# Substitutions in a nanobody against a bacterial pleckstrin homology domain

The binder covers a mostly β-stranded surface, where aromatic side chains lie near lysines and arginines. This surface belongs to a pleckstrin homology domain-containing protein from Bacillales. All structures and binding outcomes here are predictions, untested by experiment.

Target: MKQIAVQPYYKIEREITGREQKYLTDEREMVLYEDRLITHRREFPLCDIFDMSYRKLGAGEGLFYLHTSKGVFSYTIRKDPTRFIRAFKENGPKRQQTGTYRY

Starting nanobody: EVQLLESGGGEVQPGGSLRLSCAASGFTDSNAWMSWYRQAPGKQREWVSTIDSSGSAVYAESVKGRFTISRDNAKNTLYLQMSSLRAEDTAVYYCARLEAREDSDAVLMPIVWGQGTLVTVKP

Co-folded model of the target and the binder:
């Protein structure tokens, strides 16, 4: 539906080539819509997302957490997620009650 | 093996308070992510709160301002302080330890569960 916000994240993947091991960065994004959040491999209805949190790790990196009914999903990010989390929380009253709004 | 045992449930009047405890025994990681869930009769088990390895906590909207999750790492005990209790808080309360699953996305899931402790708030 309508795209509300985007949060870039990345995944470090290990590649084994012969006797050598290398780490590659796969750039990804998660996209917030009115009724769902879509990541590279997953789709979350907003009613299944309890909250979002973020912890800085230093060196311009951080851990972004989705707290969901299926567990806590962790994403490595470099862009400050404050605006993304705010967009989620401002859209949150709709996702917490069907047909009603909450503060 | 890790075992979780809840206690502190009981009957209480609306507006009352209870403190739930969850004692962990066996081989444990003292900074594991821990959660409280609850299940009212005839309903799905619902998330209440999670405390992370740093001691930071998140709460379901329905309990914010009324419930506080905490832990005592020296005692391997998780707590849920409940206040301003309402009839809709009546449920069996479970503690859970979240464990990592390695796949394409990192995820912590509630894998180890306690047996539950019943909280009844009289109407």
């Amino acid at each position: 539906m309508k795209q509300i916000a985007v949060q870039p994240y990345y995944k470090i993947e290990r590649e084994i080539t012969g006797r050598e091991q290398k780490y590659l960065t796969d750039e990804r994004e998660m996209v917030l819509y009115e009724d769902r959040l879509i990541t590279h491999r997953r789709e979350f209805p907003l009613c299944d997302i309890f909250d979002m949190s973020y912890r800085k790790l230093g060196a311009g990196e951080g851990l972004f957490y989705l707290h969901t009914s299926k567990g806590v999903f962790s994403y490595t990010i470099r862009k400050d997620p404050t605006r993304f989390i705010r967009a989620f929380k401002e859209n949150g009253p709709k996702r917490q009650q069907t047909g009603t709004y909450r503060y | 093996e890790v075992q979780l045992l809840e206690s502190g449930g009981g009957e209480v009047q609306p507006g009352g308070s209870l403190r739930l405890s969850c004692a962990a025994s066996g081989f444990t990681d003292s900074n594991a992510w821990m959660s409280w869930y609850r299940q009212a009769p005839g309903k799905q088990r619902e998330w209440v709160s999670t405390i992370d390895s740093s001691g930071s906590a998140v709460y379901a909207e329905s309990v914010k301002g009324r419930f506080t999750i905490s832990r005592d790492n020296a005692k391997n005990t998780l707590y849920l302080q409940m206040s301003s209790l309402r009839a809709e808080d009546t449920a069996v309360y479970y503690c859970a330890r979240l464990e990592a699953r390695e796949d394409s996305d990192a995820v912590l899931m509630p894998i180890v569960w306690g047996q539950g402790t019943l909280v009844t708030v009289k109407p």

Numbering is sequential along each chain, rather than by an antibody scheme. Residues belong to the binder unless marked as the target's.

The starting design is the first baseline. W33 in CDR1 rests against target Y65 and V72, framework W47 against target F50, and V58 in CDR2 against target H67. In CDR3, D105 forms a salt bridge with target R42, V107 meets target F73, and L108 shares a backbone hydrogen bond with target V72.

## W33→I and S104→K

This pair is disfavored by the calculation, and no reliable pose emerges. Isoleucine removes the ring lying against target Y65 and V72. In CDR3, lysine replaces a serine without steady contacts, adding positive charge near basic target residues. Either could be responsible.

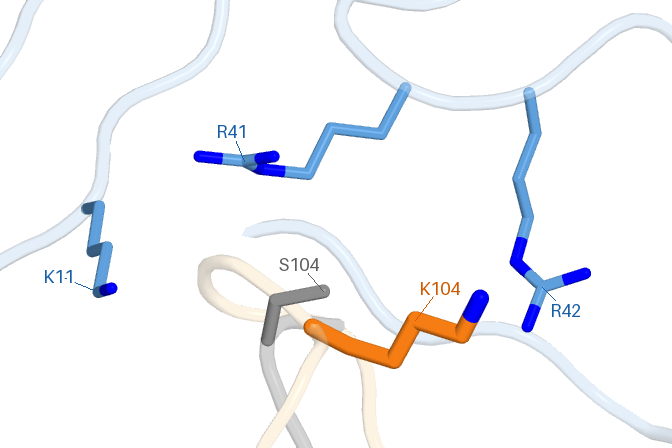
S104→K near target K11, R41 and R42, with the old side chain gray, the new one orange and target residues blue. Only one of the repeated predictions is pictured each time, with dashes for its possible hydrogen bonds; some don't hold up in repeat predictions, and the text doesn't count them.

## L98→V and A106→V

Predicted affinity decreases with these CDR3 substitutions. In the baseline, L98 only grazes target V72, and A106 brushes target V72, F73 and S74. The variant cannot be placed confidently, and such light contacts do not explain the loss.

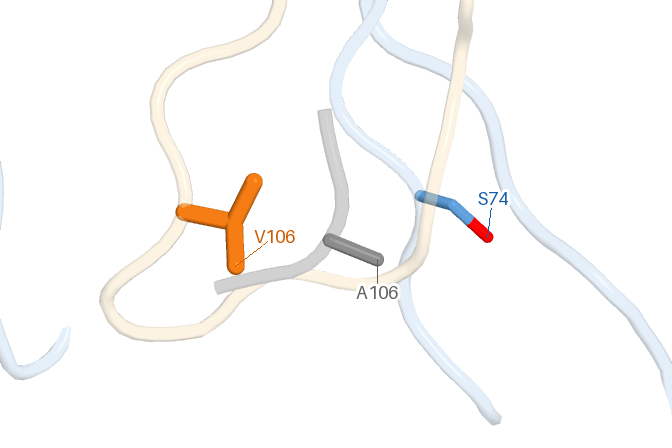
A106→V beside target S74, with the variant overlaid on the baseline pose.

## D103→Y and L108→H

Together these are computed to be unfavorable, leaving the binding mode uncertain. D103 has no steady partner, while L108 bonds to target V72 through its backbone. Histidine could retain that bond in principle, but may suit the nonpolar surroundings less well.

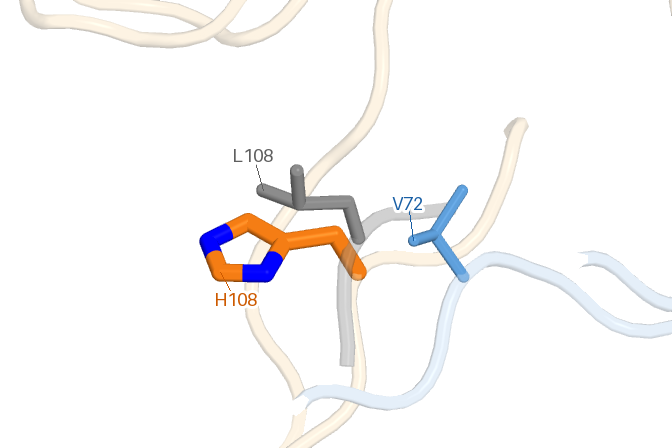
L108→H beside target V72.

## D105→E and V107→T

Predicted binding is reduced, and the model settles on no dependable pose. Glutamate lengthens the side chain paired with target R42, and threonine adds a hydroxyl where valine meets target F73. Altered reach or added polarity could account for the result.

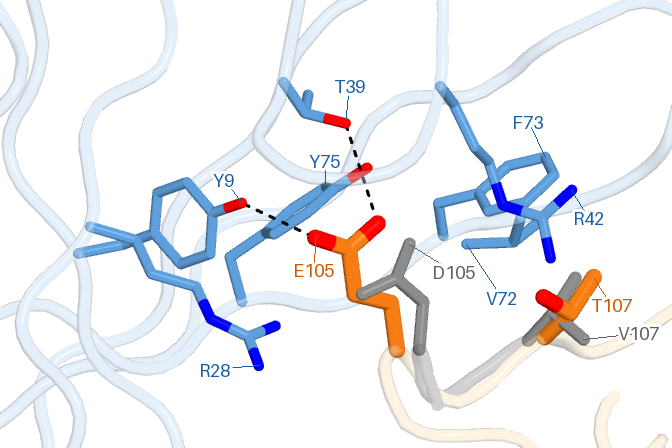
D105→E and V107→T among target residues including R28, R42, F73 and Y75.

## V58→H

Predicted binding is essentially unchanged. Histidine lies against target H67 just as valine does, apparently adding little. The starting design remains the baseline.

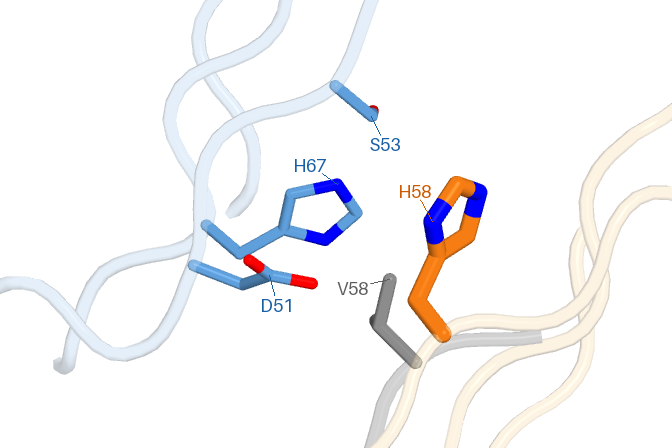
V58→H near target D51, S53 and H67.

## W33→F and L108→Y

The calculation strongly favors this pair. The smaller F33 ring keeps contact with target Y65 and V72, and Y108 keeps the backbone bond to target V72. New packing appears elsewhere: T50 against target H67, V58 against target D51, and L98 against target V72.

This suggests a closer overall fit, although neither substitution can be credited alone. Both enter the baseline.

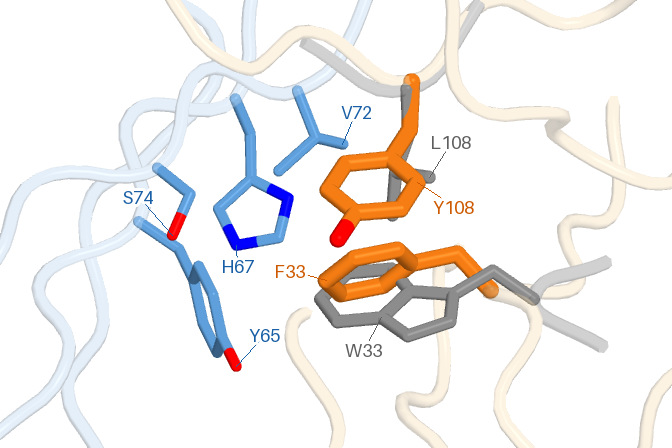
W33→F and L108→Y with target Y65, H67, V72 and S74.

## S104→W and Y108→L

Predicted affinity decreases sharply. In the current baseline, S104 makes a backbone hydrogen bond to target K11 and touches target R41, whereas tryptophan finds no lasting partner. Leucine preserves the bond to target V72, and V107 gains contact with target G71. The cost may lie in the lost contacts at 104, the missing tyrosine, or both.

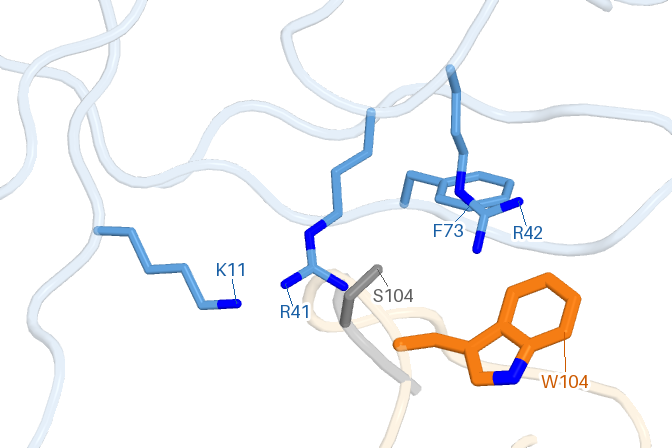
S104→W with target K11, R41, R42 and F73.

## D52→N and S104→A

This variant is strongly disfavored and has no trustworthy pose. Asparagine removes the charge from CDR2 residue D52, which only skims target Y65. Alanine removes the serine hydroxyl near target K11 and R41. Their effects cannot be separated.

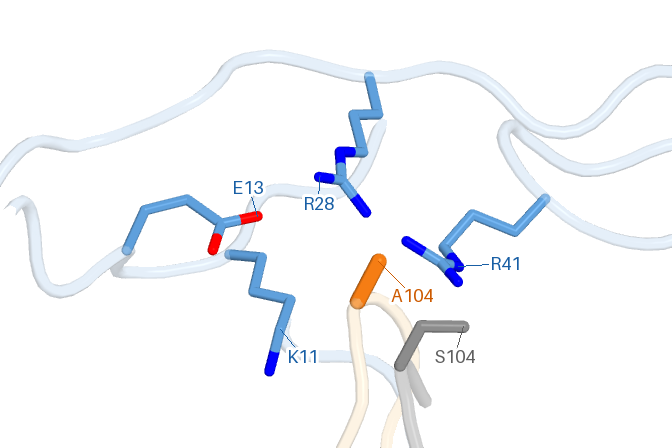
S104→A near target K11, E13, R28 and R41.

## S104→D

Predicted binding is improved. Aspartate retains the backbone bond to target K11 and the contact with target R41. It also packs against target K11 and forms salt bridges with target K11, R28 and R41, while neighboring D105 gains contact with target Y75.

Because this substitution stands alone, the gain belongs to it, probably because a compact negative side chain complements the basic patch. D104 is carried forward.

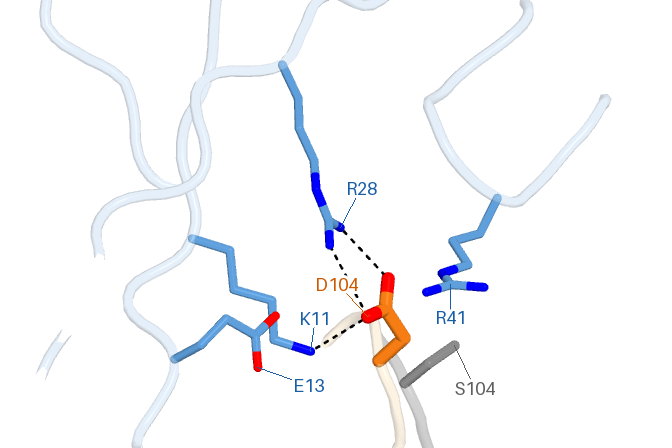
S104→D near target K11, E13, R28 and R41.

## F33→M and V58→F

The combination is computed to be unfavorable. Methionine keeps target V72 but loses target Y65, and position 58 trades target D51 and H67 for target S53, R55 and Y65. The binder shifts, adding W47 contacts and a salt bridge from D52 to target R55. However, Y37, P110 and W113 all leave target Y101, which may outweigh those additions.

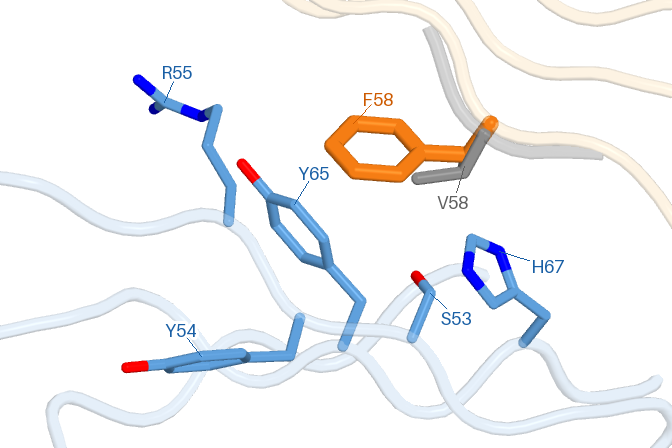
V58→F near target S53, R55, Y65 and H67, with the old binder overlaid on the new pose.

## S56→G and V107→Y

Predicted affinity increases. Position 56 in CDR2 has no steady target contact before or after. Y107 retains the packing against target F73, extends to target K70 and G71, and hydrogen-bonds to the backbone of that lysine. Meanwhile, D52 settles against target Y65 and S54 against target R55.

Tyrosine's reach is a plausible explanation, but glycine may also help CDR2 adjust. Both join the baseline.

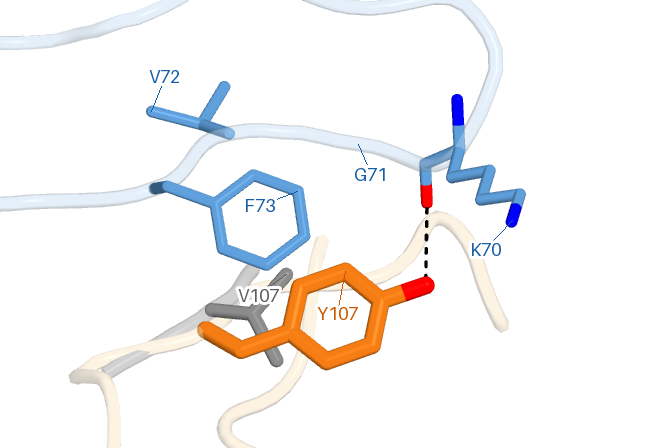
V107→Y with target K70, G71, V72 and F73.

## D52→N and S53→L

Predicted binding is greatly reduced. D52 rests against target Y65 and S53 hydrogen-bonds to target R55, but neither replacement holds a steady contact. Leucine's side chain cannot make such a bond. T50 and S54 also lose packing, and Y107 loses its bond to target K70, suggesting that the disturbance spreads beyond CDR2.

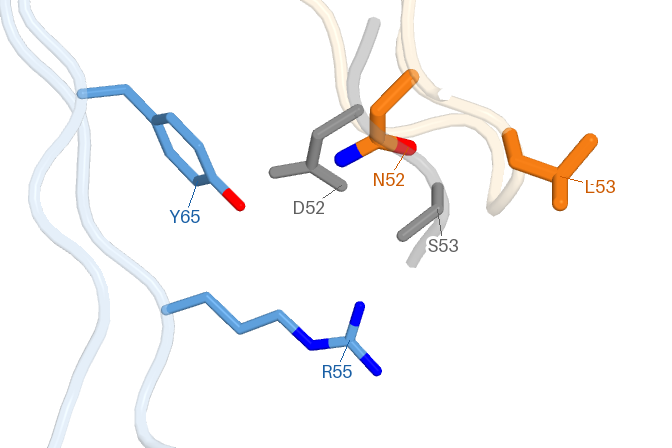
D52→N and S53→L beside target R55 and Y65.

## Y108→F and P110→L

The calculation strongly disfavors these CDR3 substitutions. Position 108 exchanges its backbone bond to target V72 for packing against target K70, G71 and F73, while position 110 stays marginal. In the shifted pose, Y37 engages target F50 and H67, but F33 loses target Y65 and V72, and W47 loses target F50. The new contacts appear to be poor compensation.

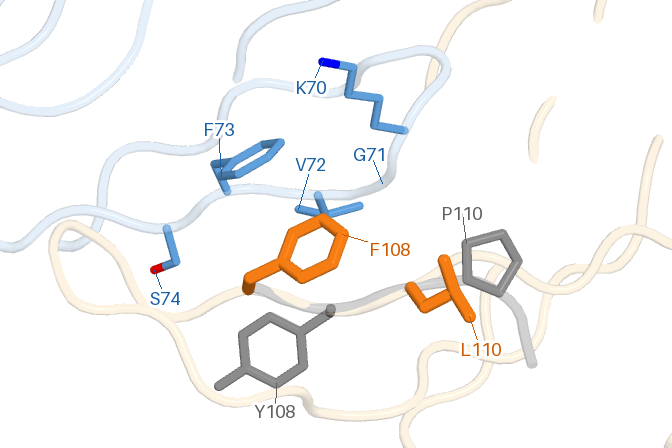
Y108→F and P110→L along target K70 through S74.

## Y59→A and Y108→D

Predicted affinity decreases steeply, with no convincing placement of the binder. Y59 in CDR2 only brushes target D51, though its ring could support the nanobody itself. Aspartate brings charge to where Y108 pairs with nonpolar target V72, which may be costly to bury.

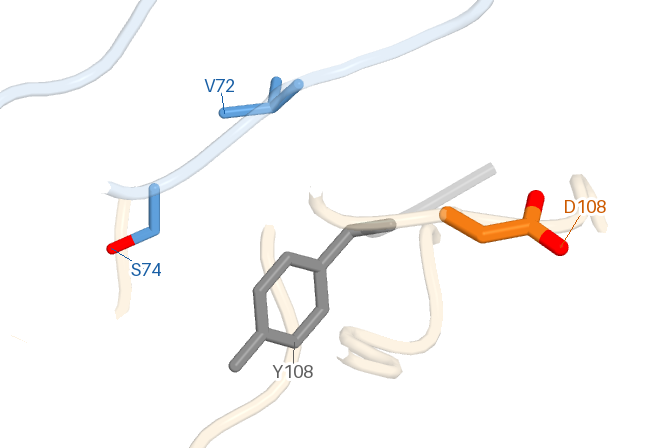
Y108→D near target V72 and S74, with the variant overlaid on the baseline pose.

## F33→M

On its own, this substitution is computed to be highly unfavorable. Methionine again keeps target V72 and loses target Y65. T50, D52 and S54 lose their packing, although W47 reaches target D51 and D52 forms a salt bridge with target R55. A flexible chain seems a poor replacement for a flat ring here.

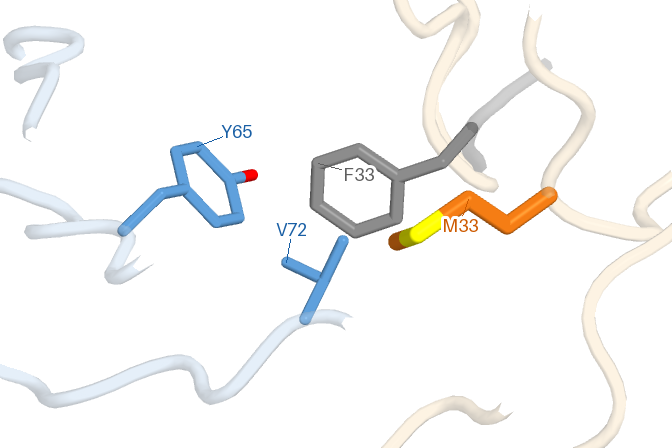
F33→M beside target Y65 and V72.

## V58→H in the current baseline

Predicted binding stays about the same. Histidine gives up valine's contacts with target D51 and H67, lies against target S53 and Y65, and hydrogen-bonds to that serine. W47 picks up target D51 and H67, and D52 pairs with target R55, while F33, T50 and S54 each lose packing. The exchanges seem to cancel, and valine is retained.

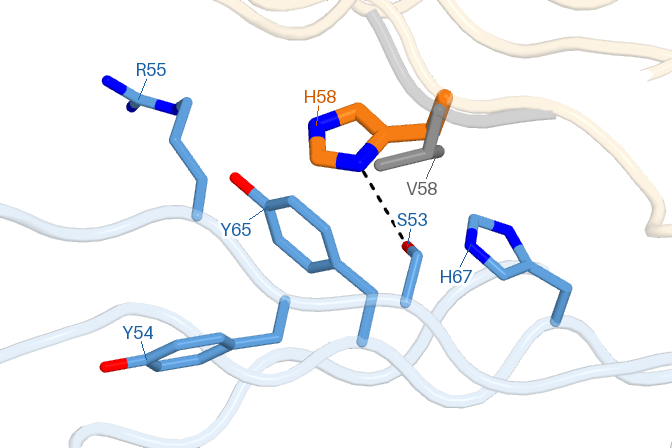
V58→H near target S53, R55, Y65 and H67, with the old binder overlaid on the new pose.

## What the predictions favor on this surface

The best design carries W33→F, S56→G, S104→D, V107→Y and L108→Y, and its predicted binding is greatly improved over the start.

Final nanobody: EVQLLESGGGEVQPGGSLRLSCAASGFTDSNAFMSWYRQAPGKQREWVSTIDSSGGAVYAESVKGRFTISRDNAKNTLYLQMSSLRAEDTAVYYCARLEAREDDDAYYMPIVWGQGTLVTVKP

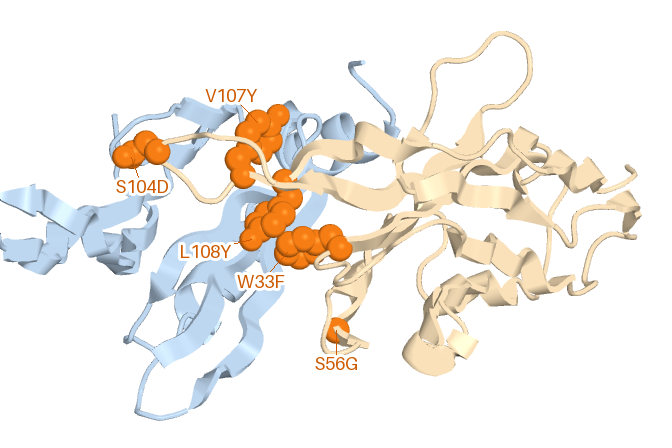
The final complex, with the target pale blue, the binder pale orange and side chains that differ from the start as orange spheres.

The predictions favor an acidic CDR3, with D104 facing target K11, R28 and R41, and D103 and D105 pairing with target R42. Next to these, A106 and Y108 make backbone bonds to target S74 and V72. Tyrosines at 107 and 108 feature in favored variants, although neither is tested alone.

Position 33 appears to need an aromatic ring against target Y65 and V72, while W47 covers target F50. Small polar residues at 52 to 54 suit target Y65 and R55, and position 58 accepts valine or histidine.

The clearest change to avoid is methionine at 33. Paired substitutions also caution against bulk or positive charge at 104, replacing Y108, and altering D52 and S53 together. New contacts elsewhere do not reliably make up for losing these.